# Mutating a minibinder against an ASCH domain-containing protein

The target was an ASCH domain-containing protein. Its site comprised the N-terminal segment, several loops, and neighbouring strands and helices.

Target sequence: MITASSSLSAFWEARRDESPELPEAVPEAWAFGATPEHADGLLDLVLRGVKDGTASSMWDYEATGDPLPRVGDLSVILDGLGEPCAVIETTDLRVVPFDQVGEEHARAEGEGDRTLAHWRAVQERYWREHSENPRGYEPDMPVLCERFRLLWPGAPAVG

Starting binder, 84 residues: MSRGAVQYEIFRAFVRYLARKYGVPLDAEMPIEEYKRFVRENFGGPDAEEIDELFEEFARERGFSESAAEIFLAFFSDFLEPLR

Structure prediction before any mutation:
Amino acid sequence: MITASSSLSAFWEARRDESPELPEAVPEAWAFGATPEHADGLLDLVLRGVKDGTASSMWDYEATGDPLPRVGDLSVILDGLGEPCAVIETTDLRVVPFDQVGEEHARAEGEGDRTLAHWRAVQERYWREHSENPRGYEPDMPVLCERFRLLWPGAPAVG
Amino acid sequence: MSRGAVQYEIFRAFVRYLARKYGVPLDAEMPIEEYKRFVRENFGGPDAEEIDELFEEFARERGFSESAAEIFLAFFSDFLEPLR
């Protein structure tokens, strides 16, 4: 039995008090990106309704042994200081070679001008600097493209 | 940007902190499995409480709250489970 931290458990209990349909099991907690600055910035995009997609290297899952996400999974999103700030639900997962990831996904990532060109430059740099696997970035690397929706806090409308 | 590498970066930073504190050589650019092996070889043993205190010190120096430190430490315990 894995013991969740008392602060994460308290956060989840507060969410369940407000939304009793949520499951008793405490979701996995994690942050976007690799640095506190990434975590804060990307979380802000989610909270503003601009970001509803993320991408992972399938090679990183292979290297870490972490279980792959599944549609319907809930996650607690941490800020750059490790504080729980949001709950999301995974709504779609596709594995796509990096050079075949399209504009729709880049827009869902919400970064910069939200163009595919920007997304490709940012993600290539990210995997060159922060991959958990020794292959890092390759143009045909298998990318897990993930979509999600914000469950908590209530999201403002953003186009 | 990608889902969820912050905890791995914090783990690496903590291992570098340990290596520096105890004067043990550590390559800066190595796979996550080598960081796990480093901990097992140099800081493994029965005294997990000492490691917890060292992580709390590290977390304080980095400005993490006590709640954030608990979350990361719980992750590290699961992450290193095969070493126990």

Every effect reported here came from a computed assessment of a predicted structure, and nothing was measured. Each step mutated the best binder so far, called the reference.

## Step 1: Ser67→Met, Glu70→Asp

In binder helix 4, Ser67 hydrogen-bonded to target Glu83, and Glu70 to target Ser6. With both mutations made, the binder was predicted to bind better, and it became the reference. Met67 rested against target Ser7 and Pro84, while Asp70 bonded to target Ser7. Either the added packing or the shifted bond could have helped.

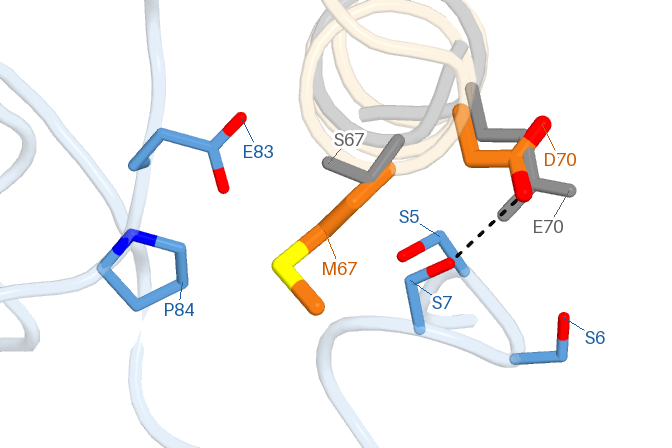
Ser67→Met and Glu70→Asp, old side chains gray and new ones orange, with target Ser6, Ser7, Glu83 and Pro84 in blue. In every panel, a dashed line is a polar contact in that particular model; the discussion ignores those that don't recur across predictions.

## Step 2: Glu9→Gln, Asp70→His, Ile71→Met, Ala74→Gly

Glu9, in helix 1, grazed target Ala34. In helix 4, Asp70 bonded to target Ser7, Ile71 met target Leu8, Leu78 and Pro84, and Ala74 touched target Ser5. This variant was expected to bind far less tightly than the reference. No reliable pose emerged, though glycine might have loosened the helix.

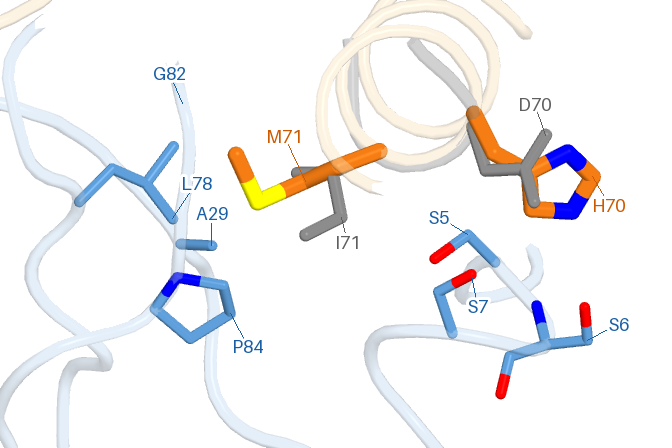
Ile71→Met and Asp70→His, overlaid on the earlier pose, near target Ser7, Leu78 and Pro84.

## Step 3: Ser2→Tyr, Arg12→Gln, Phe64→Ser, Ser65→Asp

N-terminal Ser2 contacted target Gly33 and Tyr126, and helix 1's Arg12 formed a salt bridge with target Glu132. In a loop, Phe64 brushed target Leu81 and Ser65 bonded to target Glu83. Introduced together, the mutations were a large setback for predicted binding. The binder could not be placed confidently; a lost salt bridge or repulsion between Asp65 and target Glu83 may have contributed.

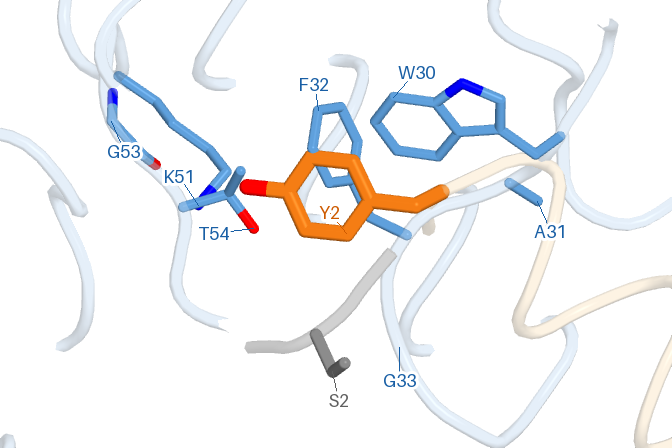
Ser2→Tyr, overlaid on the earlier pose, near target Trp30, Gly33 and Thr54.

## Step 4: Tyr8→Gln

Tyr8, in helix 1, lay against target Thr64 and Glu132 and hydrogen-bonded to target Asp66. The mutation left modelled binding about as it was and was not kept. Gln8 only skimmed target Glu132, so the tyrosine's contacts seemed dispensable, or were offset by rearranged bonds at binder Met1.

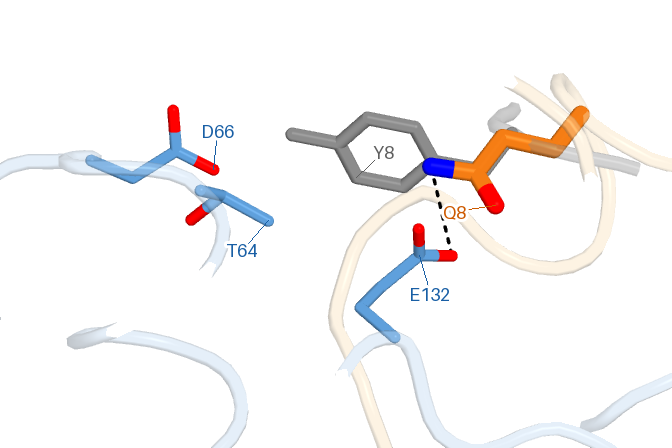
Tyr8→Gln with target Thr64, Asp66 and Glu132.

## Step 5: Val6→Phe

Val6, in helix 1, touched target Ala31 and Ala34 and shared a backbone hydrogen bond with target Gly33. With phenylalanine there, the binder was predicted to bind far better and became the reference. Phe6 kept those contacts and also reached target Thr35, Pro36 and Gly80, while binder Arg3 gained a bond to target Thr90. The broad ring probably covered surface beyond valine's reach.

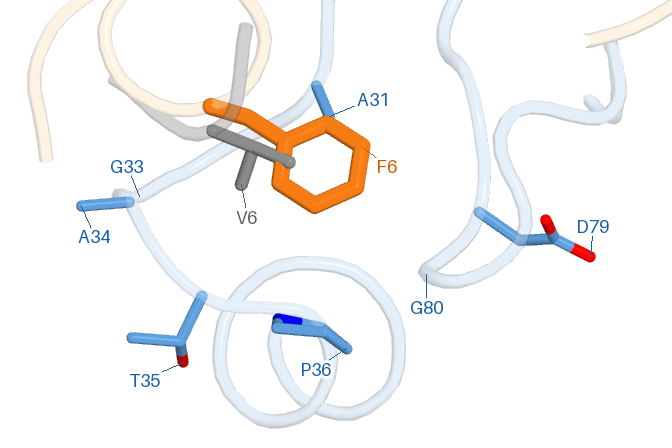
Val6→Phe among target Ala31, Ala34, Thr35, Pro36 and Gly80.

## Step 6: Phe6→Pro, Gln7→Lys

Phe6 covered that patch, and neighbouring Gln7 bonded to the backbone of target Ala29. This variant was expected to bind much less tightly than the reference. Its pose was uncertain, but proline lacks both an aromatic ring and a backbone NH, which plausibly mattered.

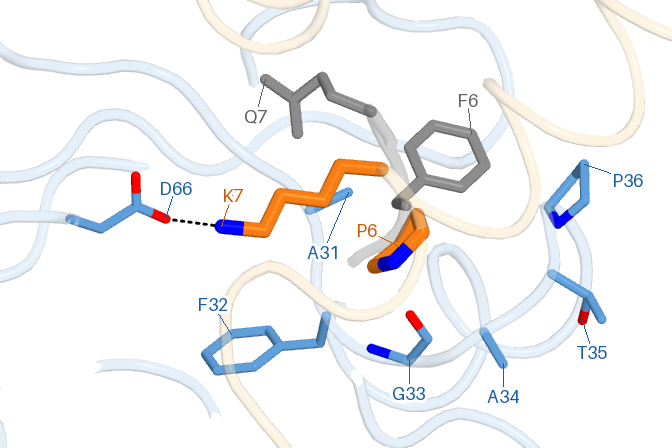
Phe6→Pro and Gln7→Lys near target Ala31, Gly33 and Pro36.

## Step 7: Ile71→Thr, Phe75→Ile

In helix 4, Ile71 sat against target Leu78 and Pro84, and Phe75 against target Ile2. Introduced into this binder, the pair was a major setback for computed binding. Thr71 retained only target Leu78, and Ile75 met target Ala29 instead. The smaller side chains likely buried less nonpolar surface.

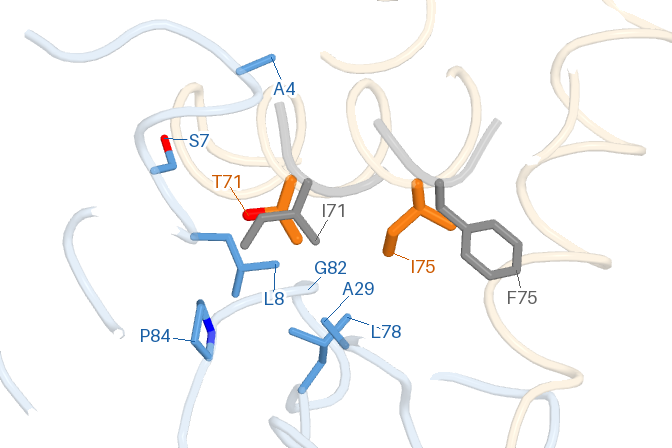
Ile71→Thr and Phe75→Ile with target Ala29, Leu78 and Pro84.

## Step 8: Phe6→Gln

Phe6 spanned target Ala31, Ala34, Thr35, Pro36 and Gly80. Glutamine in its place weakened predicted binding. Gln6 still touched target Ala31 and gained a bond to the backbone of target Gly80, which apparently could not repay the lost packing.

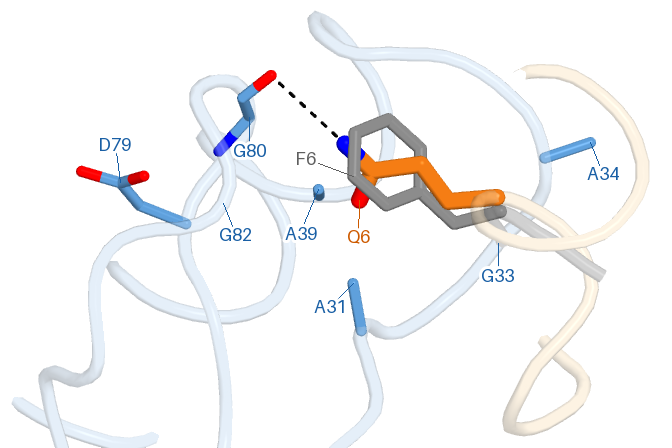
Phe6→Gln beside target Ala31, Gly33 and Gly80.

## Step 9: Phe6→Asn, Phe64→Leu

Phe6 occupied the patch around target Pro36, and Phe64 leaned on target Leu81. With both replaced, the binder was predicted to bind far worse. No dependable pose resulted, though small, polar asparagine probably suited the patch poorly.

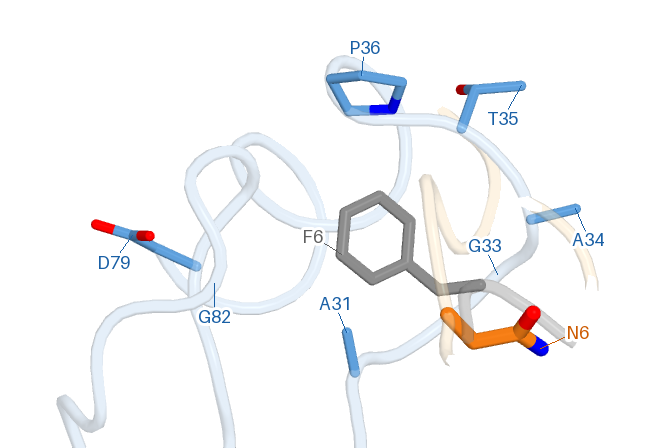
Phe6→Asn, overlaid on the earlier pose, near target Ala31, Ala34 and Pro36.

## Step 10: Phe6→Arg

Phe6 bridged target Ala31, Pro36 and Gly80. Taken alone, the arginine mutation was expected to make binding far weaker. Arg6 kept only target Ala31 and the backbone bond to target Gly33, suggesting that a flexible, charged chain could not stand in for the ring.

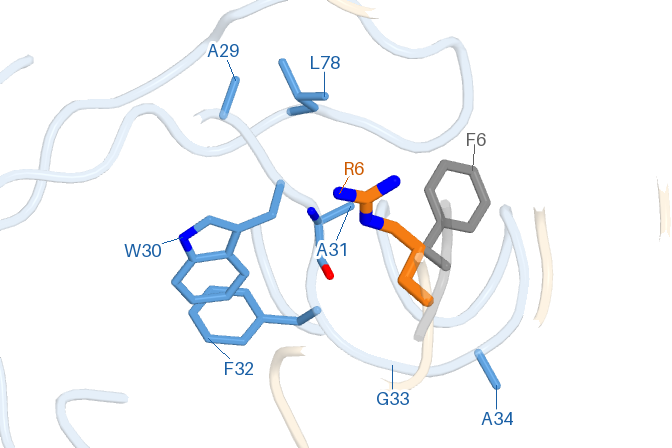
Phe6→Arg with target Ala31, Gly33 and Ala34.

## Step 11: Ile32→Asn, Phe64→Ser, Ala68→Phe, Asp78→Leu

Ile32, in helix 2, contacted target Glu132, and Phe64 met target Leu81. In helix 4, Ala68 abutted target Gly82 and Asp78 grazed target Met1. Together, the mutations were a severe setback for modelled binding. The pose was unresolved; crowding by Phe68 was one possible cause.

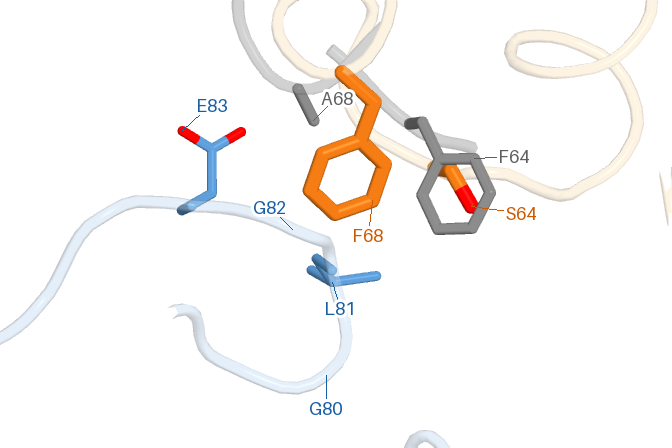
Ala68→Phe and Phe64→Ser, overlaid on the earlier pose, near target Leu81 and Gly82.

## Step 12: Phe6→Met, Phe64→Met, Asp70→Ser, Phe75→Leu

Phe6, Phe64 and Phe75 lay against target Pro36, Leu81 and Ile2 respectively, while Asp70 bonded to target Ser5, Ser6 and Ser7. These mutations greatly weakened predicted binding. Met6 gained target Ala39 but lost target Thr35 and Pro36, Met64 and Leu75 made only glancing contact, and Ser70 merely touched target Ala4. Several losses probably added up.

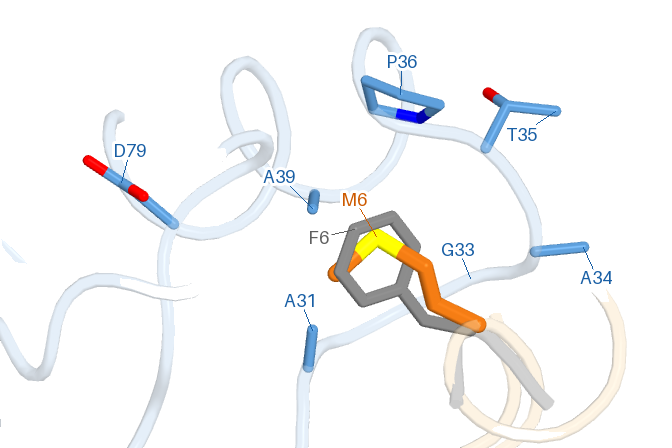
Phe6→Met among target Ala31, Ala34, Pro36 and Ala39.

## Step 13: Ile32→Arg, Glu33→Thr, Phe64→Leu, Ile71→Lys

In helix 2, Ile32 met target Glu132 and Glu33 brushed target Ala63 and Thr64. Phe64 touched target Leu81, and Ile71 target Leu78 and Pro84. With these mutations made, the binder was predicted to bind far worse. No trustworthy pose was found, but lysine's charge may have been costly against a nonpolar patch.

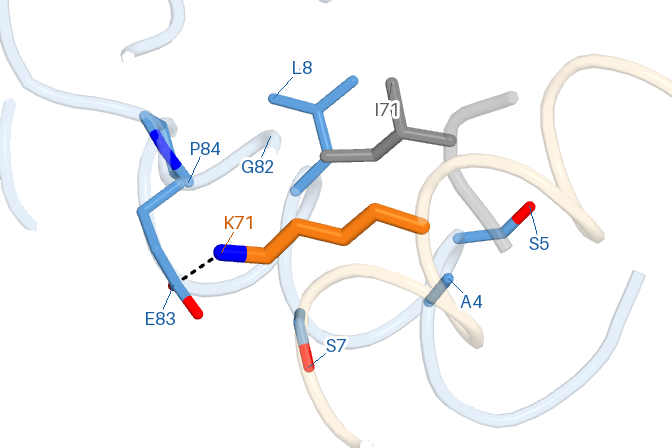
Ile71→Lys near target Leu8, Gly82 and Pro84.

## Step 14: Glu9→Val

Glu9 rested on target Ala34, close to the like charge of target Glu132. Taken alone, the valine variant was expected to bind far less tightly than the reference. Val9 still touched target Ala34, so local contacts did not explain the drop. Elsewhere, binder Arg3 lost its bond to target Thr90, as in steps 7, 8, 10 and 12.

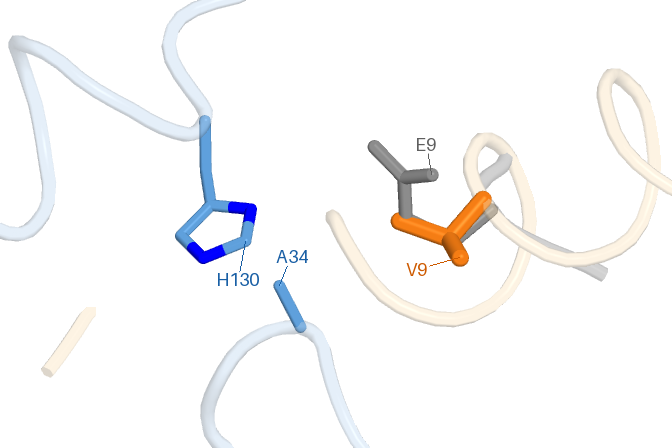
Glu9→Val with target Ala34 and His130.

## Step 15: Met1→Pro, Ser2→Asn, Arg12→Lys, Pro31→Arg

Met1 lay against target Gly33, Leu42 and Tyr126, while Ser2 made only faint contacts. Arg12 paired with target Glu132, which loop residue Pro31 grazed. Introduced together, the mutations improved predicted binding and were kept.

Pro1 lost target Leu42, and Lys12 preserved the salt bridge. Asn2 bonded to the backbone of target Ser57 and met target Asp60 and Tyr61, while Arg31 stretched along target Glu132, Asn133 and Pro134. Binder Arg3 also gained a salt bridge to target Asp73. Any of these additions could have helped.

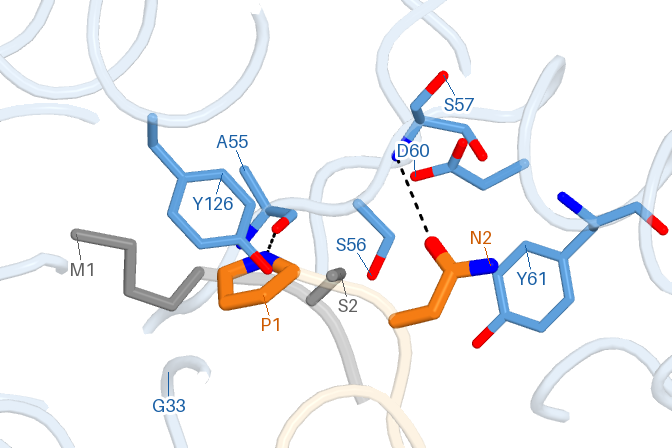
Met1→Pro and Ser2→Asn near target Ser56, Ser57, Tyr61 and Tyr126.

## Step 16: Gly4→Tyr, Glu33→Val, Lys36→Arg, Ser77→Leu

Glu33 touched target Thr64, whereas Gly4 (N-terminal loop), Lys36 (helix 2) and Ser77 (helix 4) had no lasting target contact. These mutations strengthened modelled binding and were kept. Tyr4 settled against target Trp30 and Asp66, Val33 made only light contact, and Arg36 and Leu77 stayed unengaged. The new ring was a plausible contributor, but it was never tested alone.

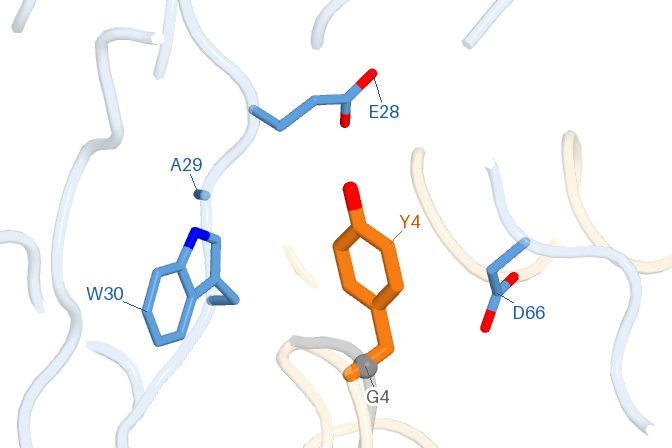
Gly4→Tyr beside target Trp30 and Asp66.

## The final design

The best design carried the mutations of steps 1, 5, 15 and 16 and was predicted to bind far better than the start, with a confidently modelled interface.

Final sequence: PNRYAFQYEIFKAFVRYLARKYGVPLDAEMRIVEYRRFVRENFGGPDAEEIDELFEEFARERGFSEMAADIFLAFFLDFLEPLR

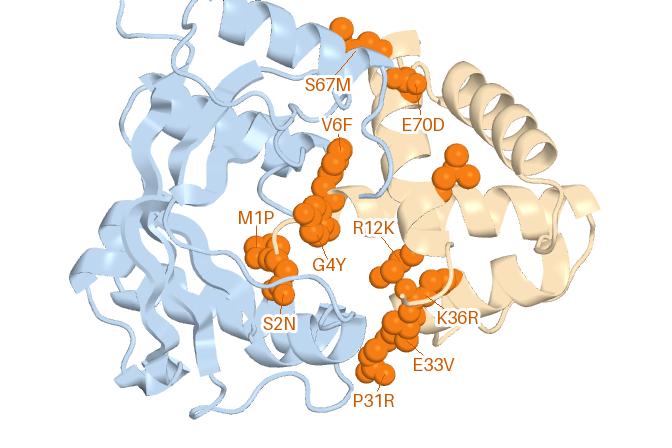
The final complex, target pale blue and binder pale orange, with side chains that differ from the start as orange spheres.

## What the predictions favored

The clearest preference was for phenylalanine at binder position 6, covering target Ala31, Ala34, Thr35, Pro36 and Gly80. Valine, glutamine and arginine each fared worse there. Glutamate was strongly preferred to valine at position 9, for unclear reasons, while position 8 tolerated glutamine.

Other preferences rested on combined mutations or contacts alone. The favored N-terminal loop offered polar Asn2 to target Ser57, positive Arg3 to target Asp73, Thr90 and Glu146, and aromatic Tyr4 to target Trp30. A positive residue at position 12 joined Arg31 and Ile32 around target Glu132. Hydrophobic Phe64, Met67, Ile71 and Phe75 covered the target's Leu78–Pro84 stretch and N-terminus, with Asp70 bonding to the target's nearby serines.

The predictions argued against shrinking those hydrophobic residues or making them polar, and, more tentatively, against bulk at binder position 68.